The target is a methyl-accepting chemotaxis protein from Lacticaseibacillus, possibly a single domain of it. Its site is an almost entirely helical surface of mixed polar and hydrophobic side chains.

Target sequence: MTMNKNQQKMAQYGYTINNVMSRTDELQDELNPLFIQLREAIDNNKVDDFKKDDYEDIRSKFAAGTAEYAEMLKKFESAQVPARFIGNHKLLTKAFASFVEGCQQMTDSLGDDKQIDVDSFNAAEKQQDEASEKVSKFLNKIQVLV

Starting binder, 71 residues: MSLEELKEMYGKEAIKAVKNGDEERLNEIKEEVANSPELWESLMEKLKKDFKEFLKEMAEKGIGLASKKKR

Backbone model:
């Protein structure tokens, strides 16, 4: 390779962040409509109106999406990080880990026979929202340093 | 091909190579433009600018399932 080590590290980091954040955006677009259905059903006391097959499909997609988020967290954790981003990347990774934890809790709140643990669902949503704000914060801090 | 056309062509190829993790293609691009330091500097600045813009876009979008309200 004829690129110097710093250029190589920057290119690798850019690829990693691009890959993870682009896939995260796609998953958000896939899961958001399902979250809205659940939130509306919970808020309107209409969870029992779900057909069993439709509810189980949502459960399955949340579980699969959460597993994908967990794989993306591994990519953050194993990234080759340029020296000037190390501090903010660690905080970004911690925030993303908290987001994944919230996703897992939300998935787990969707119990058998349409038995949703609403307190867990709400706590999971709050954790995801708070983690999302931190992810945005640290992406901006890295952006300023590029 | 004009210098501006070469800048645009190699800019697109360099961005694609970064996205694909294609270090070999990046090295080929560097060798192909070795006699034009202006072109190489322009390509590096474009990659940096595009990464910076991507980070801004992702930070603005947010990642929460409810973050659609921010879009």
């Amino acid at each position: 390779m004829t690129m110097n080590k710093n250029q190589q590290k920057m290119a690798q980091y850019g690829y990693t962040i691009n890959n993870v954040m682009s896939r995260t955006d796609e998953l958000q677009d896939e899961l958001n409509p399902l979250f809205i259905q659940l939130r509306e059903a919970i808020d309107n006391n209409k969870v029992d109106d779900f057909k069993k097959d439709d509810y189980e499909d949502i459960r399955s997609k949340f579980a699969a999406g959460t597993a994908e988020y967990a794989e993306m967290l591994k990519k953050f954790e194993s990234a080759q990080v340029p020296a000037r981003f190390i501090g903010n990347h660690k905080l970004l990774t911690k925030a993303f880990a908290s987001f994944v934890e919230g996703c897992q809790q939300m998935t787990d709140s969707l119990g058998d026979d349409k038995q949703i643990d609403v307190d867990s669902f709400n706590a999971a949503e709050k954790q995801q929202d708070e983690a999302s704000e931190k992810v945005s914060k640290f992406l901006n801090k890295i952006q300023v340093l590029v | 091909m004009s210098l501006e056309e070469l800048k645009e062509m190699y800019g697109k190829e360099a961005i694609k190579a970064v996205k694909n993790g294609d270090e070999e293609r990046l090295n080929e691009i560097k060798e192909e433009v070795a006699n034009s330091p202006e072109l190489w500097e322009s390509l590096m600045e474009k990659l940096k600018k595009d990464f910076k813009e991507f980070l801004k876009e992702m930070a603005e979008k947010g990642i929460g399932l409810a973050s659609k309200k921010k879009r």

The binder began with its third helix against the target and the following loop reaching toward target Leu31, Phe35 and Phe62. All structures and binding effects here were computed and would need experiments to confirm them. Each variant was built on and compared with the best design so far, called the reference. Replaced residues belong to the binder, and their partners to the target.

The first replacement was K52R, in the third helix, where lysine lay against Gln143 and Val146 and hydrogen-bonded to the Gln143 backbone. For this binder, it was predicted to be binding-neutral. Arginine bonded to the Val146 backbone instead, apparently an even trade, and the reference stood.

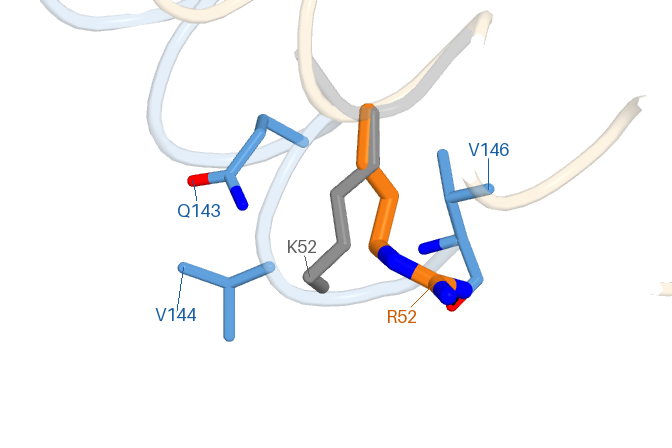
K52R, with the old side chain in gray, the new one in orange, and target Gln143, Val144 and Val146 in blue. Here and below, any dashes link polar atoms that lie close in one sampled model; the text counts only contacts that most of the models share.

Further along that helix, A59K replaced an alanine that touched Ser136 and bonded to it through its own backbone. Introduced into the binder, it severely compromised predicted affinity. No reliable pose emerged, suggesting too little room for a long, charged side chain.

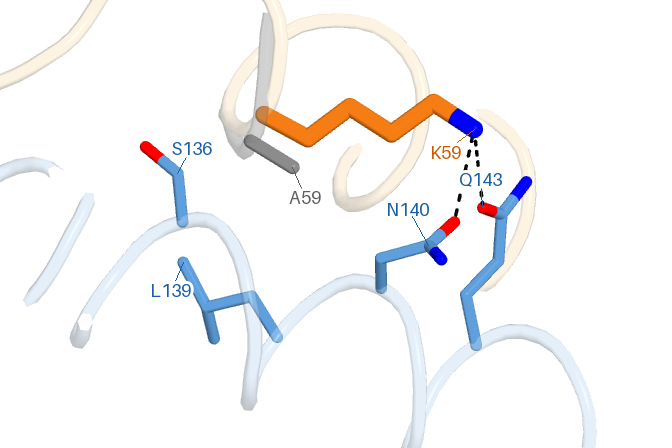
A59K beside target Ser136, Leu139, Asn140 and Gln143.

V18K was tried in the first helix, where valine only grazed Ala11 and Tyr15. Modelled binding held steady. Lysine found no lasting partner, as might be expected at the interface edge, and was not kept.

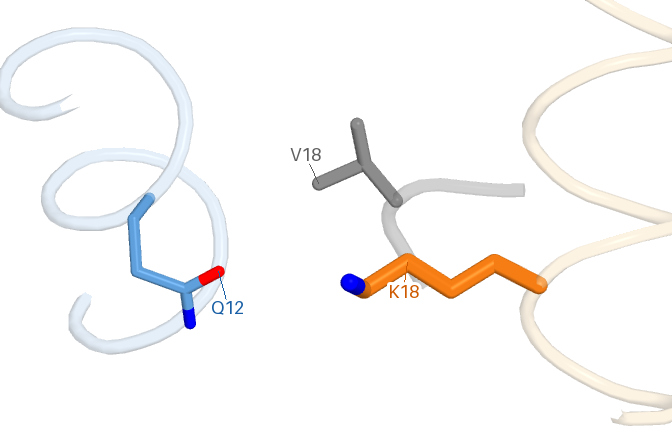
V18K near target Gln12, with the old binder overlaid on the new pose.

In the loop, Leu65 sat against Leu31, Phe35 and Phe62, its backbone bonded to Asn32. Binding was evaluated for L65Q, which neither helped nor hurt in the prediction. Glutamine held no steady contact, so the contacts do not explain this tolerance. Leucine stayed.

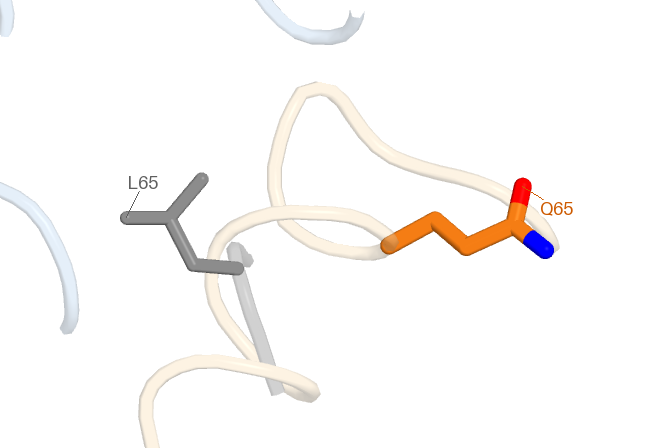
L65Q, with the old binder overlaid on the new pose and no target residue near enough to draw.

L65F and A66Q together replaced that leucine and the neighboring alanine, which touched Phe35. The pair was predicted to help binding and became the reference. Phe65 kept leucine's partners and added others, including Tyr69 and Phe99, while Gln66 extended to Glu125 and Gln128. Fuller packing of this aromatic pocket plausibly contributed, but neither replacement can be credited alone.

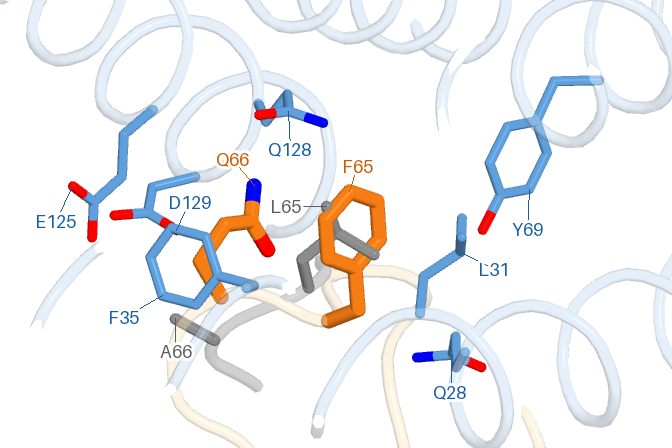
L65F and A66Q among target Leu31, Phe35, Tyr69, Glu125 and Gln128.

A59K was introduced into the new reference, where alanine still met Ser136. Predicted affinity was again badly compromised. The pose was uncertain, consistent with the same crowding.

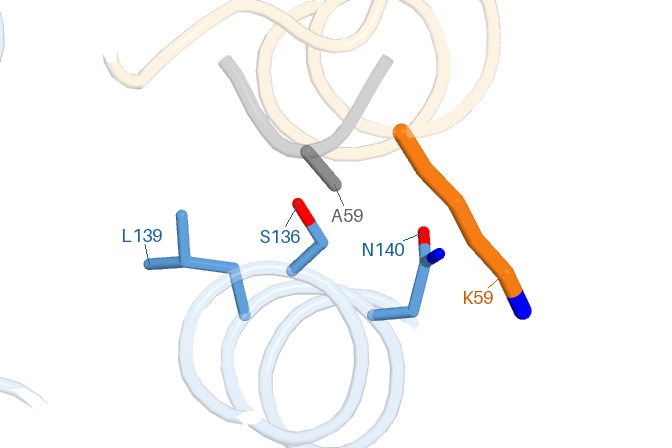
A59K near target Ser136, Leu139 and Asn140, with the variant overlaid on the earlier pose.

K48R and K52D were tried together; Lys48 brushed Val146, and Lys52 met Gln143 and Val146. Modelled binding dropped steeply, with no dependable pose. A short, acidic side chain may suit position 52 poorly, though the effects could not be separated.

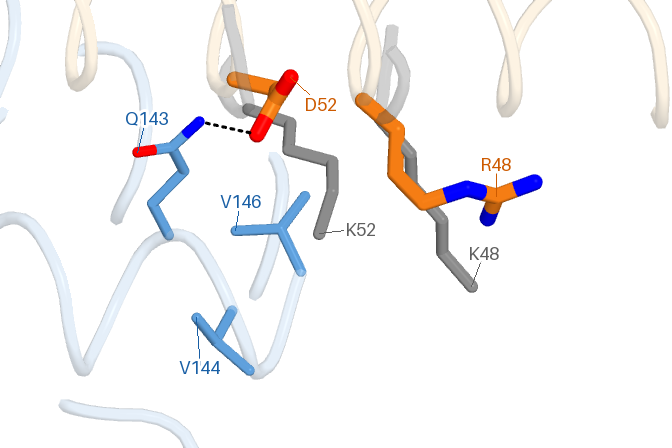
K52D and K48R near target Gln143, Val144 and Val146.

The next variant combined F51Y and M58I in the third helix. Phe51 nestled among Met10, Tyr13, Gly14, Ile17 and Val146, while Met58 rested on Met21. The pair greatly hurt predicted binding and left the pose unresolved. A buried hydroxyl at 51 or a branched side chain at 58 could each have disrupted the fit.

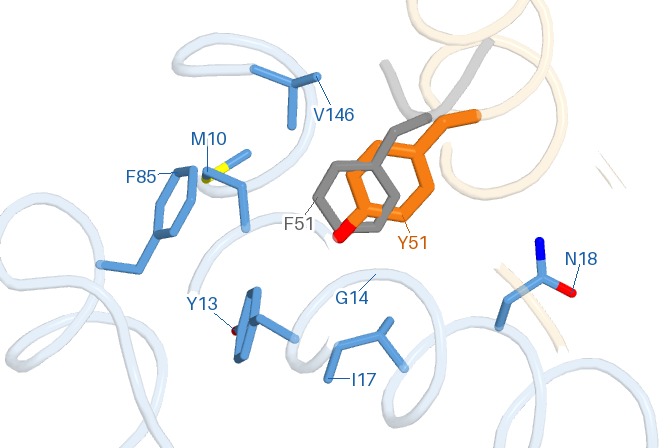
F51Y among target Met10, Tyr13, Gly14, Ile17 and Val146.

L55R replaced a leucine on the same helical face, in contact with Ile142 and Gln143. For this binder, it was predicted to hinder binding severely. No convincing pose was found, probably because a large charged group fitted badly against this largely hydrophobic patch.

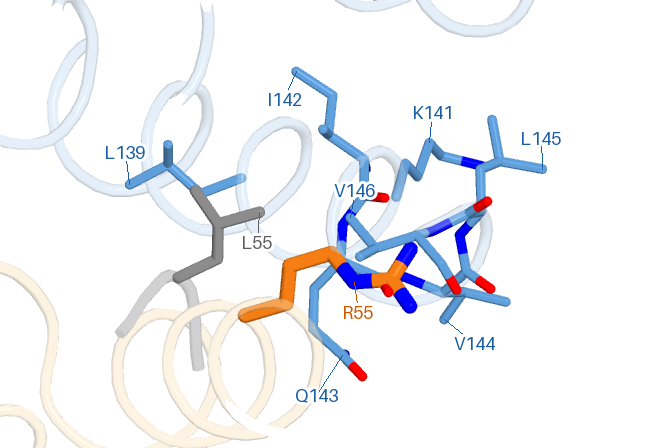
L55R near target Leu139, Ile142 and Gln143, with the variant overlaid on the earlier pose.

K52Y exchanged the lysine that bonded to the Gln143 backbone and touched Val146. It improved predicted affinity and was carried forward. Tyrosine lost the bond but lay against both residues, perhaps covering them better with its ring. Binder Glu23 also gained contact with Tyr15, so the benefit may not have been purely local.

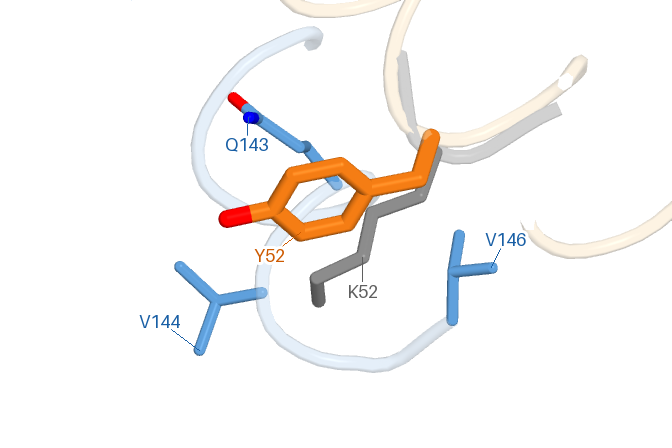
K52Y beside target Gln143, Val144 and Val146.

Q66P was tried in the loop, where glutamine touched Phe35 and its backbone bonded to Asn32. Binding dropped sharply, per the model. Proline still met Phe35, but the bond disappeared and binder Phe65 lost Met106. With its rigid ring and no backbone NH, proline probably disturbed how the loop sat.

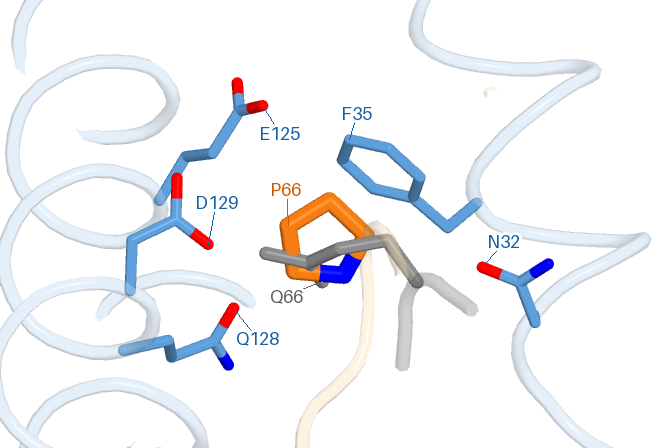
Q66P near target Asn32, Phe35, Glu125 and Gln128.

Y52S and F65W were evaluated together. Tyr52 covered Gln143 and Val146, while Phe65 now lay among Leu31, Phe35, Phe62, Tyr69, Cys103, Met106 and Gln128. The pair hurt predicted binding considerably. Serine bonded to Gln143, and tryptophan kept the pocket contacts and bonded to Tyr69 and Asn32, but the binder lost contacts with distant Tyr15. Either the smaller serine or the bulkier tryptophan may have shifted it.

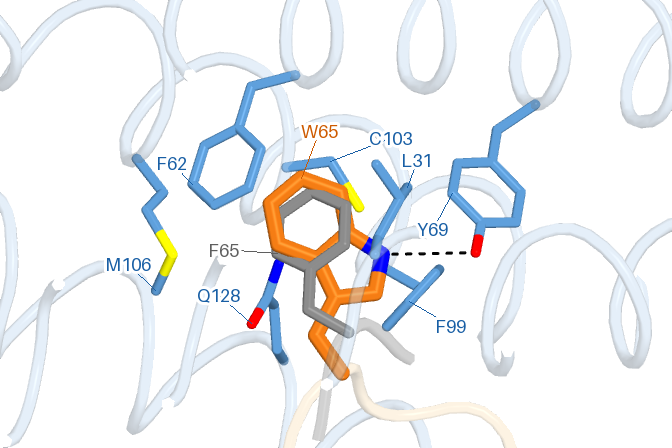
F65W among target Leu31, Phe62, Tyr69, Cys103 and Met106.

A59R and I63Y replaced the alanine facing Ser136 and a loop isoleucine enclosed by Thr24, Phe96, Phe99, Ser132 and Val135. Together they were predicted to hinder binding strongly, and no trustworthy pose resulted. Given the lysine variants at 59, arginine might have sufficed, leaving tyrosine's effect unknown.

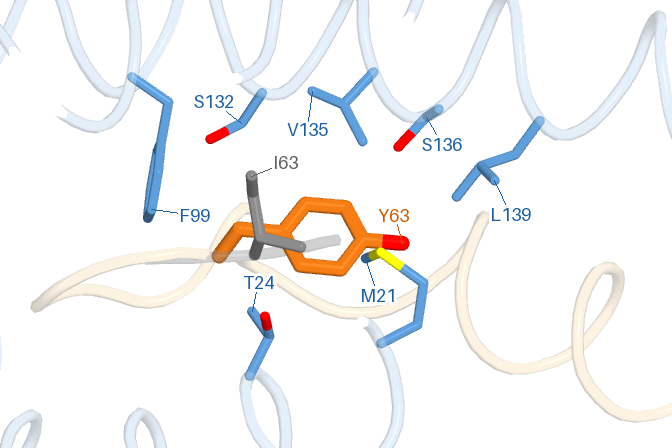
I63Y near target Thr24, Phe99, Ser132 and Val135.

F51L replaced the ring seated among Met10, Tyr13, Gly14, Ile17 and Val146. Predicted affinity was heavily compromised. Leucine no longer reached Met10 or Tyr13, and the binder's backbone bonds to Tyr15 vanished. With the earlier tyrosine variant, this suggested a hollow closely matched to phenylalanine.

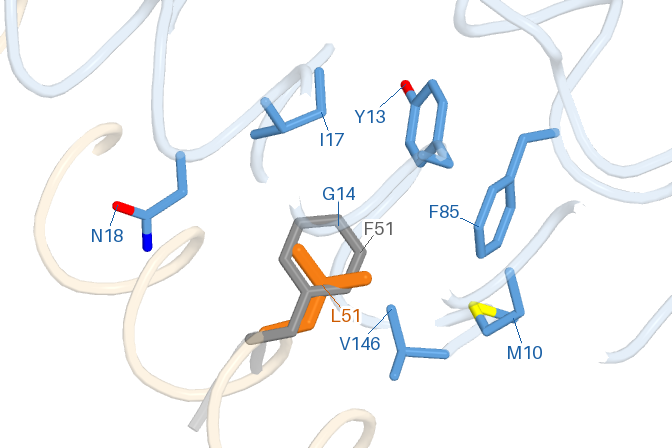
F51L among target Met10, Tyr13, Gly14, Ile17 and Val146.

M44I was tried earlier in the third helix, where methionine touched Gln7 and Ala11. Modelled binding rose, and this variant became the reference. Isoleucine touched only Gln7, but binder Lys19 gained a hydrogen bond to Asn18, and binder Met58 and Arg71 reached Asp25. Local contacts did not explain the gain; the binder may have settled differently overall.

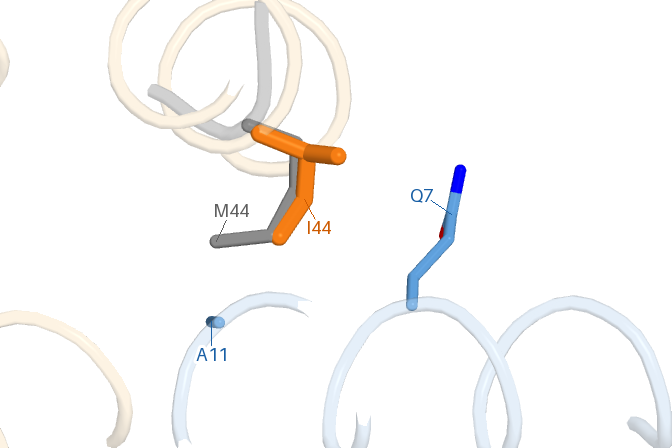
M44I beside target Gln7 and Ala11.

F65W was paired with Q66K, replacing the pocket phenylalanine and a glutamine now bonded to Asn32 and Asp129. The combination markedly hurt predicted binding. Tryptophan again bonded to Tyr69, and lysine formed salt bridges with Glu125 and Asp129, yet bonds to Gln12, Tyr15 and Asn18 were lost. Both tryptophan variants thus loosened the far end of the interface, pointing to excess bulk without isolating it.

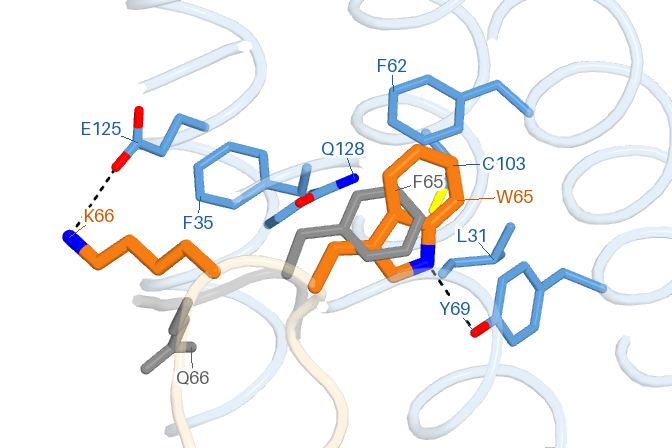
F65W and Q66K among target Leu31, Phe35, Tyr69, Glu125 and Gln128.

F65M changed only the phenylalanine in that pocket. For this binder, it was predicted to be binding-neutral and was not adopted. Methionine kept most partners, lost Tyr69 and Gln128, and bonded to Asn32 through its backbone. An aromatic ring therefore seemed unnecessary here.

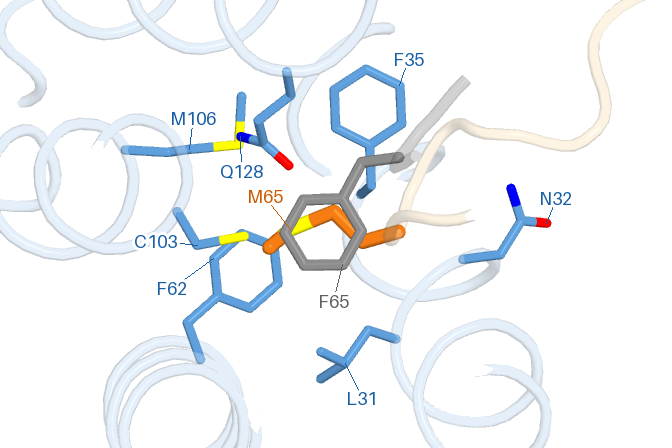
F65M among target Leu31, Asn32, Phe35, Phe62 and Met106.

M58R replaced the methionine resting on Met21 and Asp25. It greatly compromised predicted affinity. Arginine formed a salt bridge with Asp25 but left Met21, and bonds to Tyr15 and Asn18 disappeared. The charge pair apparently could not make up for the lost packing.

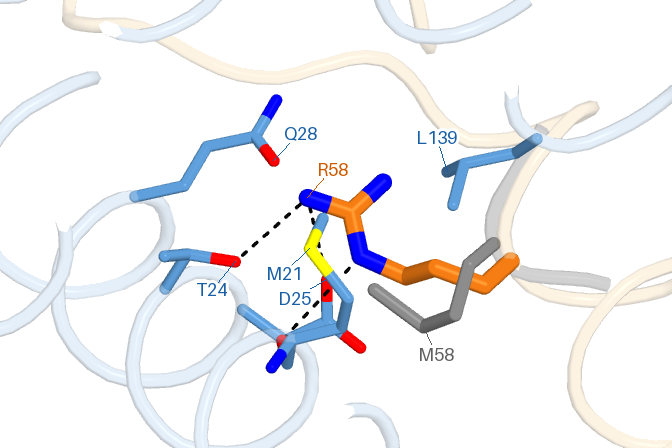
M58R near target Met21, Thr24, Asp25 and Gln28.

The best design carried M44I, K52Y, L65F and A66Q. Its interface was modelled with confidence, and its predicted binding was far better than the starting binder's.

Final binder: MSLEELKEMYGKEAIKAVKNGDEERLNEIKEEVANSPELWESLIEKLKKDFYEFLKEMAEKGIGFQSKKKR

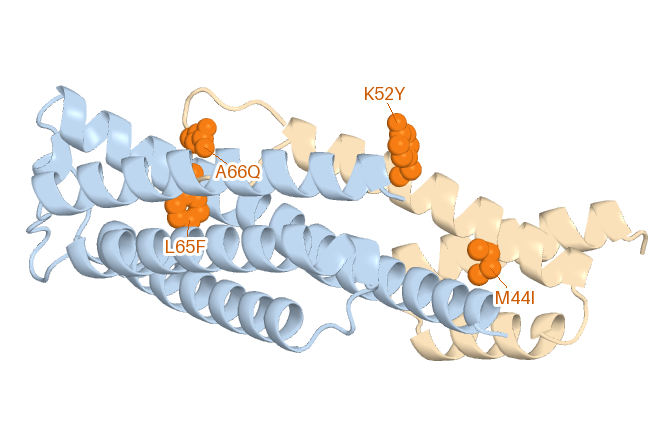
The final complex, with the target in pale blue, the binder in pale orange and the changed side chains as orange spheres.

Against this target, the predictions favor a closely fitted, hydrophobic face on the binder's third helix: Phe51 against target Met10, Tyr13 and Ile17, Leu55 against Ile142, Met58 against Met21, and a small Ala59 facing Ser136. They prefer tyrosine at 52 and isoleucine at 44. In the loop, they favor phenylalanine or methionine at 65 beside Gln66, with Ile63 packed near target Phe96 and Phe99, although position 63 was never varied alone.

The predictions argue against long, positively charged side chains at 55, 58 and 59, a smaller residue at 51, proline at 66 and probably tryptophan at 65. New hydrogen bonds and salt bridges did not rescue variants that lost their contacts around target Tyr15, so the predictions favor replacements that keep the whole binder seated.